# Changing a Minibinder for a Megamonas Transcriptional Regulator

The target was a helix-turn-helix transcriptional regulator from Megamonas.

Target sequence: MNNMKKIRESLQLTQVKVANDLKLSRQVYNFYENGKRNPDMQTLIKIADYYGVSIDYLLGRTNVIKPENIDEDDLLSKINTADSETKASVEQFLNYLLYEKERKNKEKNDNNAKKNTDNEIAI

Starting binder: SPALPPAQGLARAIERTRRRIEEARGDARLQASLFSLLDLLEQLHRIAQQHVAREAEEEAEEEEEENQ

Co-folded model of the target and the binder:
Amino acid sequence: MNNMKKIRESLQLTQVKVANDLKLSRQVYNFYENGKRNPDMQTLIKIADYYGVSIDYLLGRTNVIKPENIDEDDLLSKINTADSETKASVEQFLNYLLYEKERKNKEKNDNNAKKNTDNEIAI
Amino acid sequence: SPALPPAQGLARAIERTRRRIEEARGDARLQASLFSLLDLLEQLHRIAQQHVAREAEEEAEEEEEENQ
């Protein structure tokens, strides 16, 4: 239901570590993660900030992080500390996203043309 | 020809950055900068993985349409 377990495991963190960092008991954190108890809004914001994700992602309202959610100024400030291999990997990622965006735009236009032709036949 | 999604490169960058954080023990300013970098890389890695999953889903949908 929520993405708390997924994000914690992707960061290779234990529930004990996260609970301690958030100043929660491990049992209370476990109840939040497994959906047995809902955190209040202040606690939810703390958890989202801790993991660096949106509240919507944390709650499972979205499973997609889209490129338009990337703040360019934030990207530039964070990448300054990166080594050259890491900068290259980020550049490759951005190029991939631009490439895919253009590819999907071409497919969308082609599908719309085919859809119109099918509608003419179905009178 | 489009390259594969760069999830492996981002995963390696994440592991290097985690190692750098451990090595930067005692340098709070550097660690804070490296944690900020790690947060960015993990966000980008999640996006890359989601694009891989979406491409597989779209490919399966196209195959079903052709077979029907």
């Amino acid at each position: 239901m929520n993405n708390m377990k997924k994000i914690r495991e992707s960061l290779q963190l234990t529930q004990v570590k996260v609970a301690n960092d958030l100043k929660l008991s491990r049992q209370v954190y476990n109840f939040y993660e497994n959906g047995k108890r809902n955190p209040d809004m202040q606690t939810l914001i703390k958890i989202a900030d801790y993991y660096g994700v949106s509240i919507d992602y944390l709650l499972g309202r979205t499973n997609v992080i889209k490129p338009e959610n990337i703040d360019e100024d934030d990207l530039l400030s964070k990448i300054n500390t990166a080594d050259s291999e890491t900068k290259a990997s980020v550049e490759q990622f951005l190029n991939y996203l631009l490439y895919e965006k253009e590819r999907k735009n071409k497919e969308k236009n082609d599908n719309n043309a085919k859809k119109n032709t099918d509608n003419e036949i179905a009178i | 020809s489009p390259a594969l999604p760069p999830a492996q490169g981002l995963a390696r960058a994440i592991e290097r950055t985690r190692r750098r954080i451990e090595e930067a023990r005692g340098d709070a300013r550097l660690q804070a900068s490296l944690f900020s970098l790690l947060d960015l890389l993990e966000q980008l890695h999640r996006i890359a993985q989601q694009h891989v999953a979406r491409e597989a889903e779209e490919e399966a949908e196209e195959e079903e349409e052709e077979n029907q």

All structures and effects on binding described here came from computation, not from experiment.

## 1. E15V

Consider E15V, which replaced a glutamate in the binder's first helix that had no steady contact with the target. It tended to leave predicted binding alone. The valine made no lasting contact either, so exchanging a charged side chain for a nonpolar one probably had little to disturb in this pose. The starting design remained the reference, the best design so far and the basis for the next candidate.

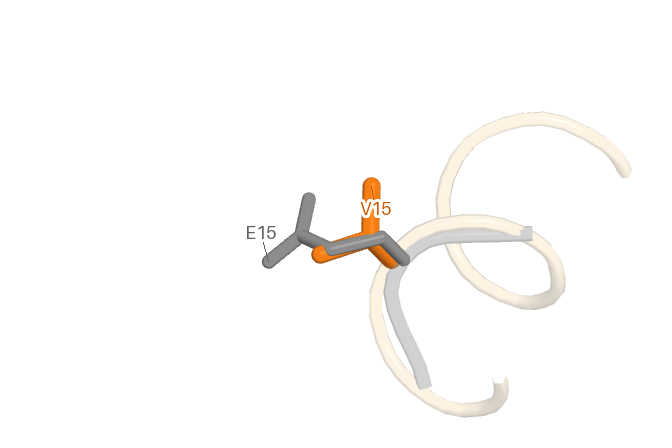
E15V, with the old side chain in gray overlaid on the new in orange; target residues, blue in close-ups, are too distant to appear. Throughout, dashed lines are the polar contacts of just the one model drawn; the text counts only contacts that most of the models share.

## 2. L4S

The binder received L4S, a change at a first-helix leucine that only grazed target Y96. The predicted outcome for binding was essentially no change. The small, polar serine had no steady partner, suggesting that the leucine's marginal contact had been worth little. The change was not kept.

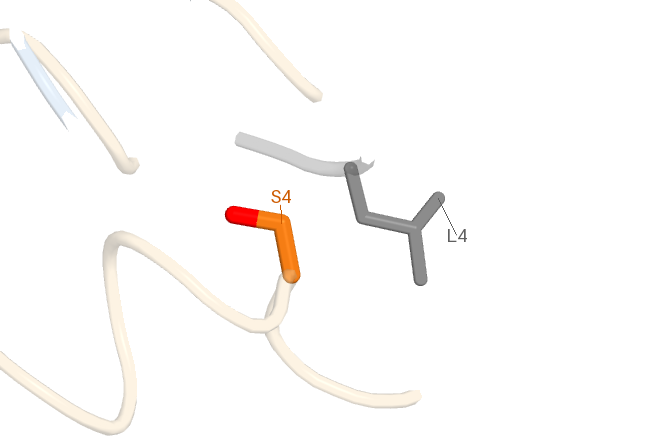
L4S, with the old binder overlaid on the new pose and no target residue near enough to draw.

## 3. P5E

P5E replaced a proline early in the binder's first helix that rested against target Y96. Judged against the reference, this candidate's predicted hold on the target was far firmer.

The glutamate itself merely brushed target Q92. However, binder P2 and A3 now lay against target Y96, and the backbone of binder G9 formed a hydrogen bond with target S89. The gain may therefore have come from a reseating of this end of the helix, more than from any direct glutamate contact. The P5E candidate became the reference.

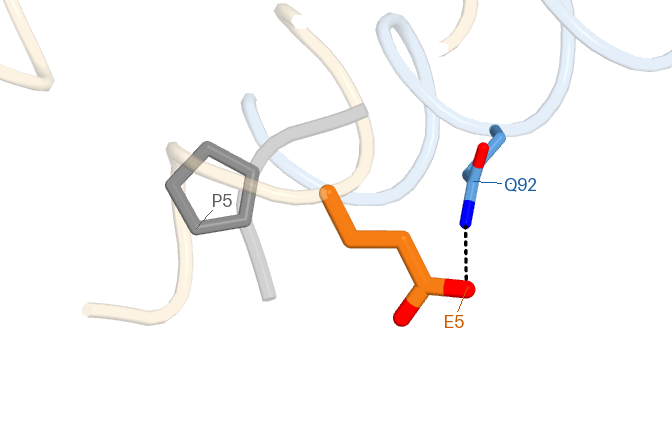
P5E beside target Q92, with the old binder overlaid on the new pose.

## 4. E5V

Consider next E5V, which exchanged that binder glutamate, lightly touching target Q92, for a branched nonpolar residue. Predicted binding stayed about the same. Valine made the same glancing contact, so a negative charge at position 5 did not appear essential in this background. The reference kept E5.

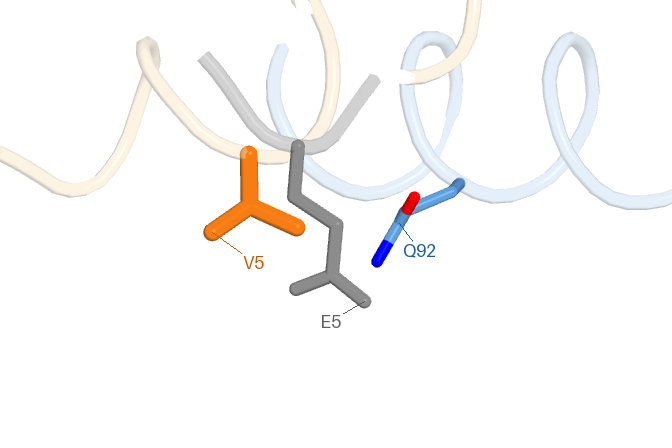
E5V beside target Q92.

## 5. L10N

The change L10N was made in the binder's first helix, where leucine nestled against target V90 and F93. The computed outcome for binding was a large decline.

Asparagine only skimmed target S89 and F93, and a new contact between binder L34 and target T81 did not compensate. Although similar to leucine in size, asparagine carries an amide that needs hydrogen-bond partners. Valine and phenylalanine side chains offer little of that kind, which likely made it a poor match. L10 was retained.

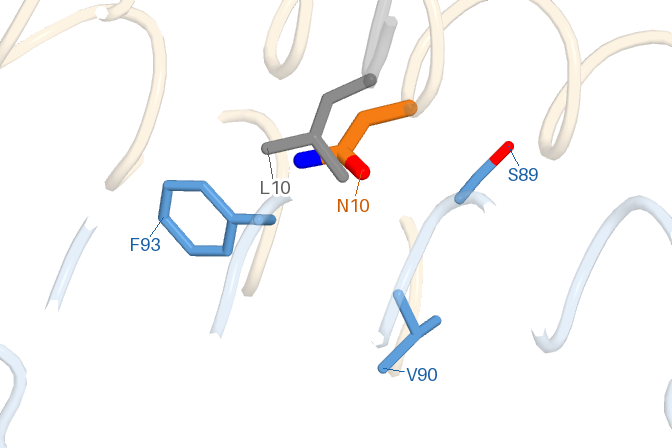
L10N with target S89, V90 and F93.

## 6. A13K

A13K lengthened a small side chain in the binder's first helix that sat against target T86. Compared with the reference, the candidate's modelled grip was firmer.

Lysine lay along target E85, T86 and S89 and formed a salt bridge with E85. Its long hydrocarbon stem and positive tip plausibly suited this acidic edge of the target helix. Other shifts may also have mattered: binder L4 gained contacts with target L11 and Q12, and binder E15 paired with target K17. Meanwhile, binder P6, G9 and R16 lost their respective contacts with target Y96, S89 and E85. The P5E/A13K design became the reference.

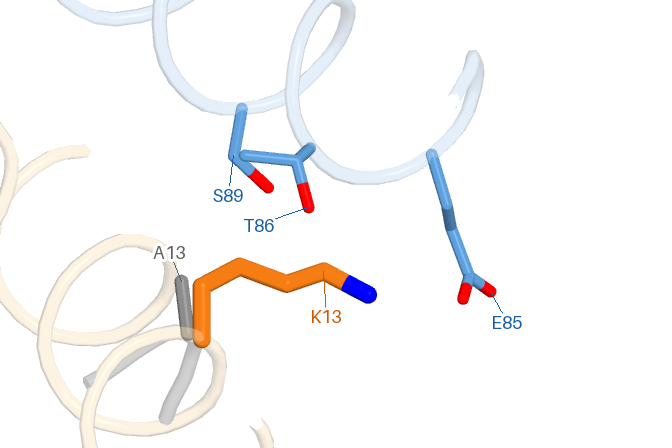
A13K with target E85, T86 and S89, the old binder overlaid on the new pose.

## 7. E22R

Take E22R, a charge reversal at a position in the binder's first helix with no steady target partner. It greatly worsened predicted binding.

Arginine found no partner either. Elsewhere, binder L37, L40 and L41 lost their respective contacts with target A82, L75 and T86, although binder P6 and L44 gained others. An indirect effect on how the helices sat was possible, but nothing at position 22 explained the loss. The change was discarded.

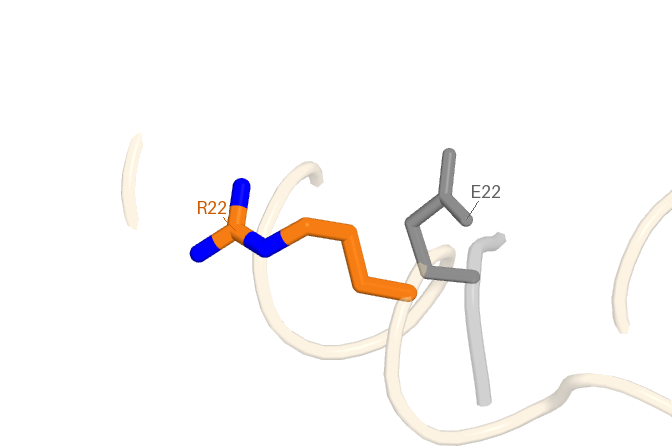
E22R, with no target residue close enough to show.

## 8. A28R

The binder's second helix was changed by A28R, at an alanine without lasting target contact. The predicted result was a steep decline in binding.

The arginine also stayed unengaged, while binder P2 parted from target Y99 and binder Q50 lost a hydrogen bond to target E68. The contacts did not reveal why these distant sites were affected. The reference stood.

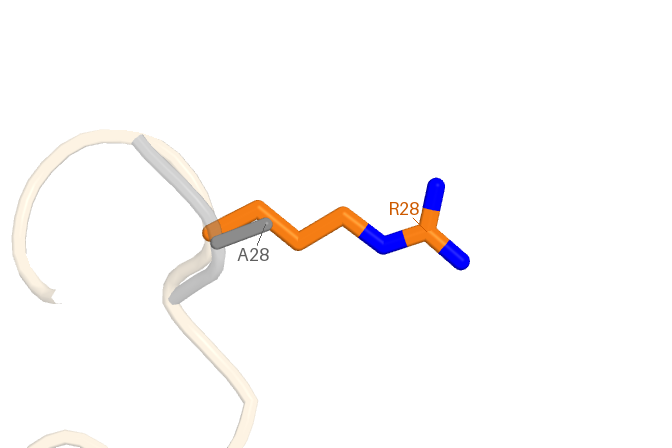
A28R, with the old binder overlaid on the new pose and no target residue within drawing range.

## 9. Q43F

Q43F put an aromatic ring in the binder's second helix, where glutamine had just reached target D74. Against the reference, its predicted hold was far looser.

The candidate could not be placed reliably on the target, so its contacts were uncertain. A bulky nonpolar ring may have been a poorer neighbor for the aspartate than a flexible, polar glutamine. Binder Q43 stayed.

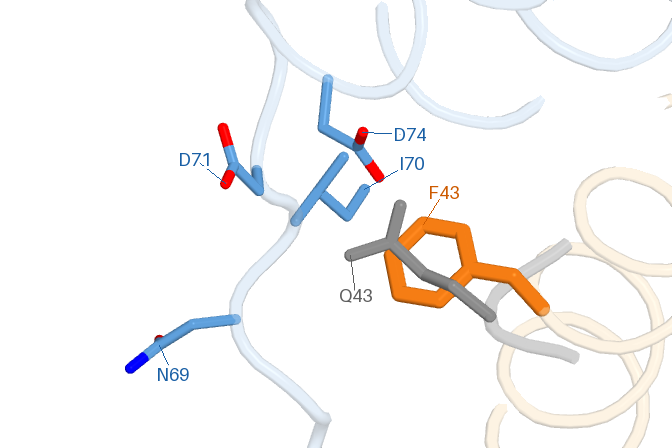
Q43F with target N69, I70, D71 and D74.

## 10. P6Y

Consider P6Y, at a proline in the binder's first helix that fitted against target Q92 and F93. This change sharply weakened computed binding.

Tyrosine touched target S89 and F93 and hydrogen-bonded to S89, including its backbone, while binder Q50 reached target I65. Yet binder L10 left target F93, binder P2 left target Y99, and binder K13 lost its salt bridge. The larger ring probably won its contacts by displacing more useful ones. The proline was kept.

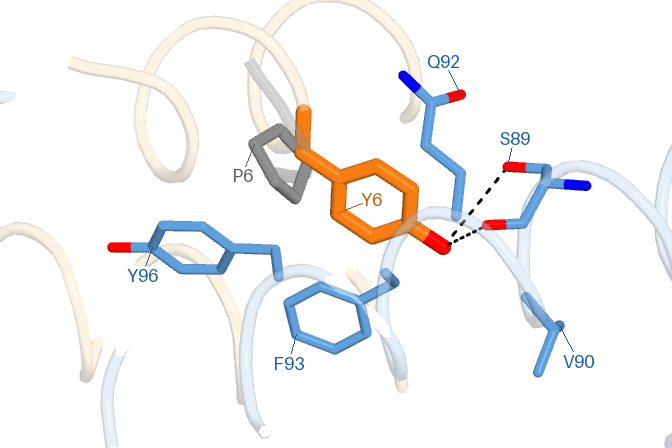
P6Y with target S89, V90, Q92, F93 and Y96.

## 11. L40Y

A change was made in the binder's second helix: L40Y, at a leucine lodged among target L75, K78 and I79. The outcome was a large fall in predicted binding.

No dependable bound arrangement emerged. Leucine suited the aliphatic side chains here, including the lysine's stem, and tyrosine may have been too long and rigid, or its hydroxyl too polar, for the same space. The reference was unchanged.

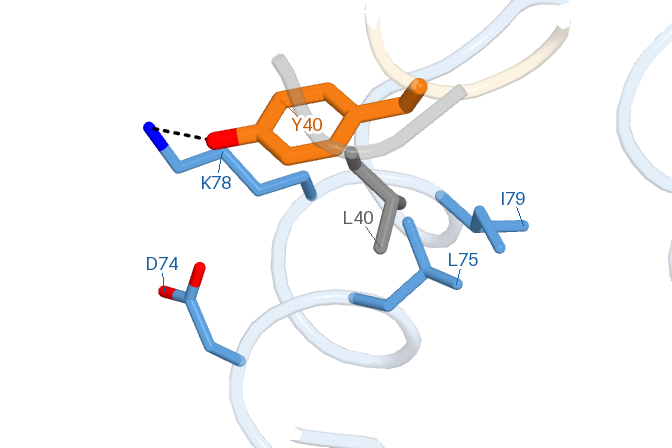
L40Y with target D74, L75, K78 and I79.

## 12. A53F

A53F enlarged an alanine in the binder's second helix that contacted target I65. Judged against the reference, the candidate was predicted to hold on much more loosely.

Phenylalanine reached a broad hydrophobic patch of target I7, L11, Y51, V53, Y57 and I65. Farther away, binder K13 lost its packing and salt bridge with target E85, which paired with binder R20 instead, and binder P2 left target Y99. Accommodating the ring may have shifted the binder at a cost exceeding the local gain. The alanine remained.

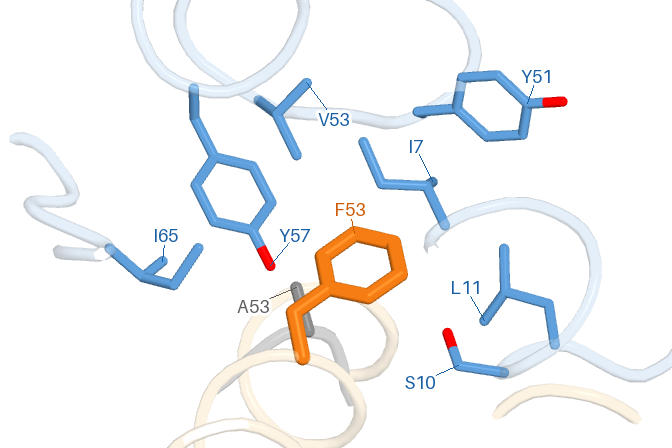
A53F with target I7, S10, L11, Y51, V53, Y57 and I65.

## 13. E5T

Now take E5T, which shortened and neutralized the binder glutamate that brushed target Q92. It made predicted binding much worse.

The binder's placement was too uncertain to assign contacts. Threonine's branching near the backbone is unfavorable in helices, but valine shares that shape and had been tolerated before A13K, so branching alone was not a sufficient explanation. The change was dropped.

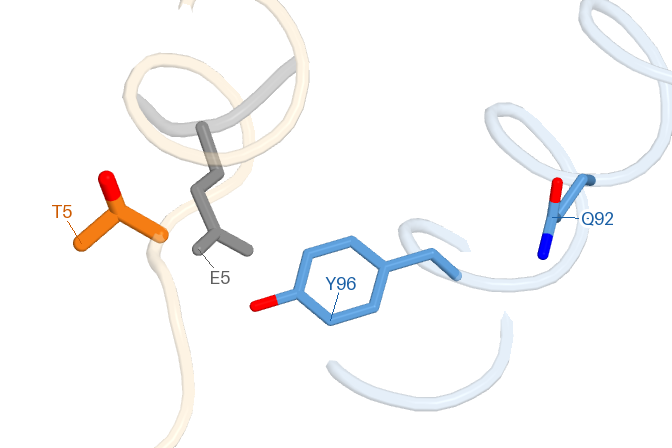
E5T with target Q92 and Y96.

## 14. E58T

The change E58T was made late in the binder's second helix, where glutamate formed a salt bridge with target R103. Modelled binding declined greatly.

Threonine had no steady target contact. Being short and neutral, it could not replace the charge pair, which may have anchored this end of the helix. Contacts also shifted at a distance: binder Q8 gained a hydrogen bond to target Q12, while binder P2, P6 and K13 each lost some packing. The glutamate was retained.

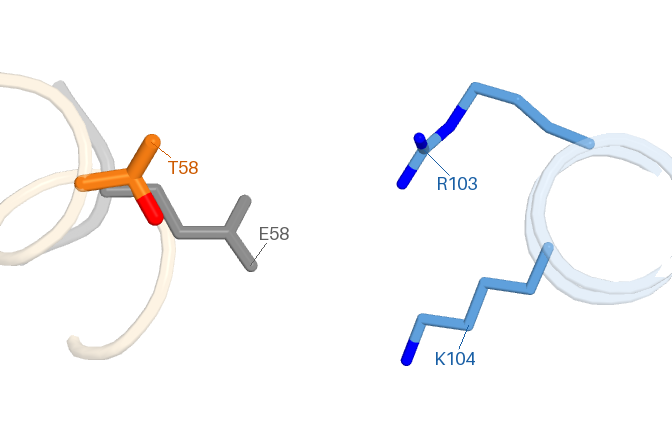
E58T with target R103 and K104.

## 15. E5Q

E5Q removed the charge but preserved the approximate shape of binder E5, which lightly touched target Q92. Relative to the reference, the expected hold was far looser.

Glutamine had no lasting partner. Despite gains at binder P6 and Q50, binder K13, L37 and L40 lost their respective contacts with target T86, A82 and L75. Charge at position 5 might have mattered once K13 was present, though no salt bridge from E5 to the target supported that idea. The reference stayed.

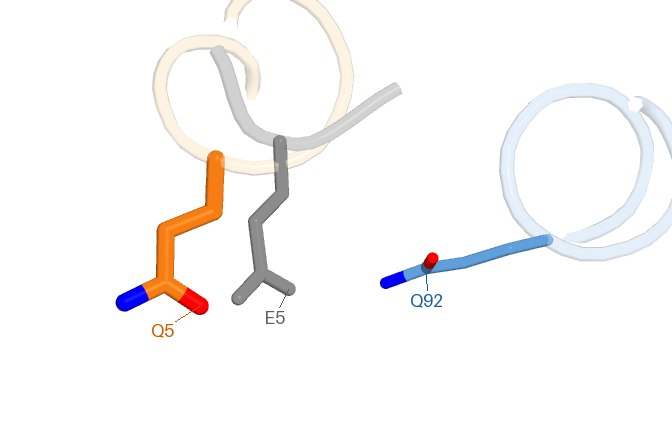
E5Q beside target Q92.

## 16. L4I

Consider L4I, at a binder leucine that in the reference lay against target L11 and Q12. It strongly reduced predicted binding.

The resulting pose was unreliable. Isoleucine is similarly hydrophobic but branches closer to the backbone, and may have fitted this surface poorly. That reading was compatible with the neutral L4S result, obtained before position 4 had acquired these contacts. The leucine was kept.

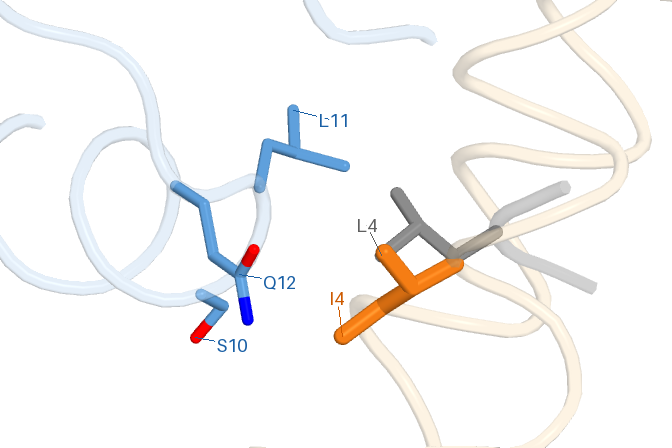
L4I with target S10, L11 and Q12.

## 17. E5S

The binder received E5S, putting a small polar residue in place of the glutamate that grazed target Q92. The computed outcome was a large drop in binding.

No trustworthy pose was found. Serine thus joined threonine and glutamine as neutral polar replacements that fared badly alongside binder K13. The glutamate's slight contact did not explain this preference, and E5 remained in the reference.

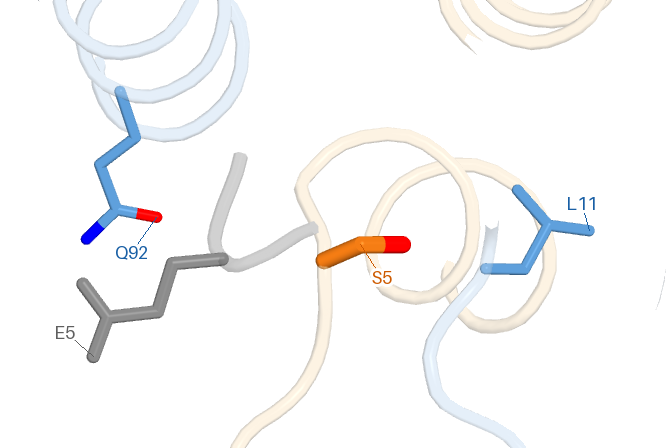
E5S with target L11 and Q92.

## 18. H51M

H51M replaced a histidine in the binder's second helix that touched target P67, Y96 and L97 and hydrogen-bonded to Y96. Set against the reference, its predicted grip was much weaker.

Methionine still met target Y96 and L97 and reached E100, but the hydrogen bond and the P67 contact were gone. Binder P2, P6 and K13 also lost some packing, while binder R20 and L44 gained contacts. A flexible nonpolar chain probably could not reproduce the directional interaction of the histidine ring. The change was not adopted.

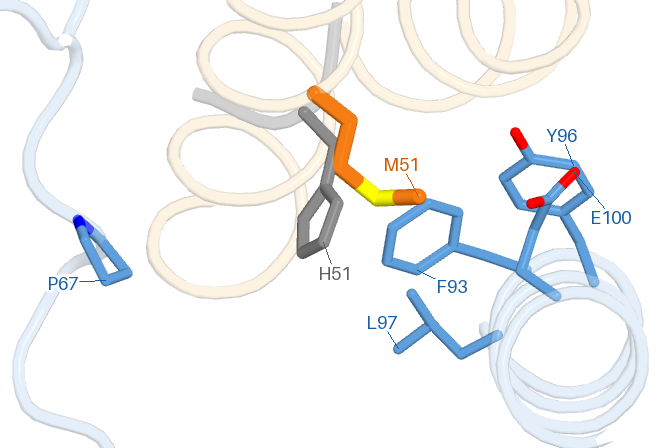
H51M with target P67, F93, Y96, L97 and E100.

## What the predictions favored

The best design was P5E/A13K, with a confidently modelled interface and far better predicted binding than the start.

Final binder: SPALEPAQGLARKIERTRRRIEEARGDARLQASLFSLLDLLEQLHRIAQQHVAREAEEEAEEEEEENQ

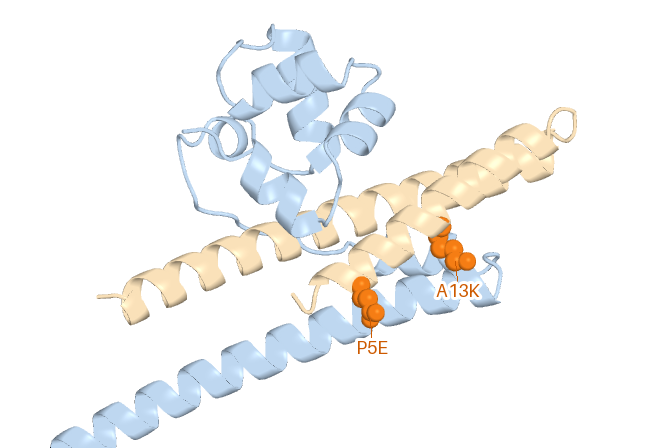
The whole complex, with the target pale blue, the binder pale orange and the P5E/A13K side chains as orange spheres.

Every change tried after A13K was predicted to be far worse, even at positions without target contacts. The modelled pose may therefore have been fragile, and the size of a loss was an uncertain guide to a single contact's worth.

The predictions favored compact nonpolar side chains against the target's helices. Binder P6, L10, L44, I47 and A48 gathered around target F93, binder L40 met target L75, K78 and I79, and binder L4 met target L11. Of these, positions 4, 10 and 40 were tested and did best as leucine in the later references, and position 6 as proline.

Around that core, they favored matched polar partners: lysine at binder position 13 for target E85, glutamate at 58 for target R103, and a hydrogen-bonding histidine at 51 for target Y96. Glutamate was favored at position 5 for unclear reasons, although valine matched it before A13K.

They disfavored a polar amide at binder position 10, isoleucine at 4, neutral polar residues at 5, arginine at 22 or 28, and large aromatic rings at 6, 40, 43 or 53, even where a ring added local contacts.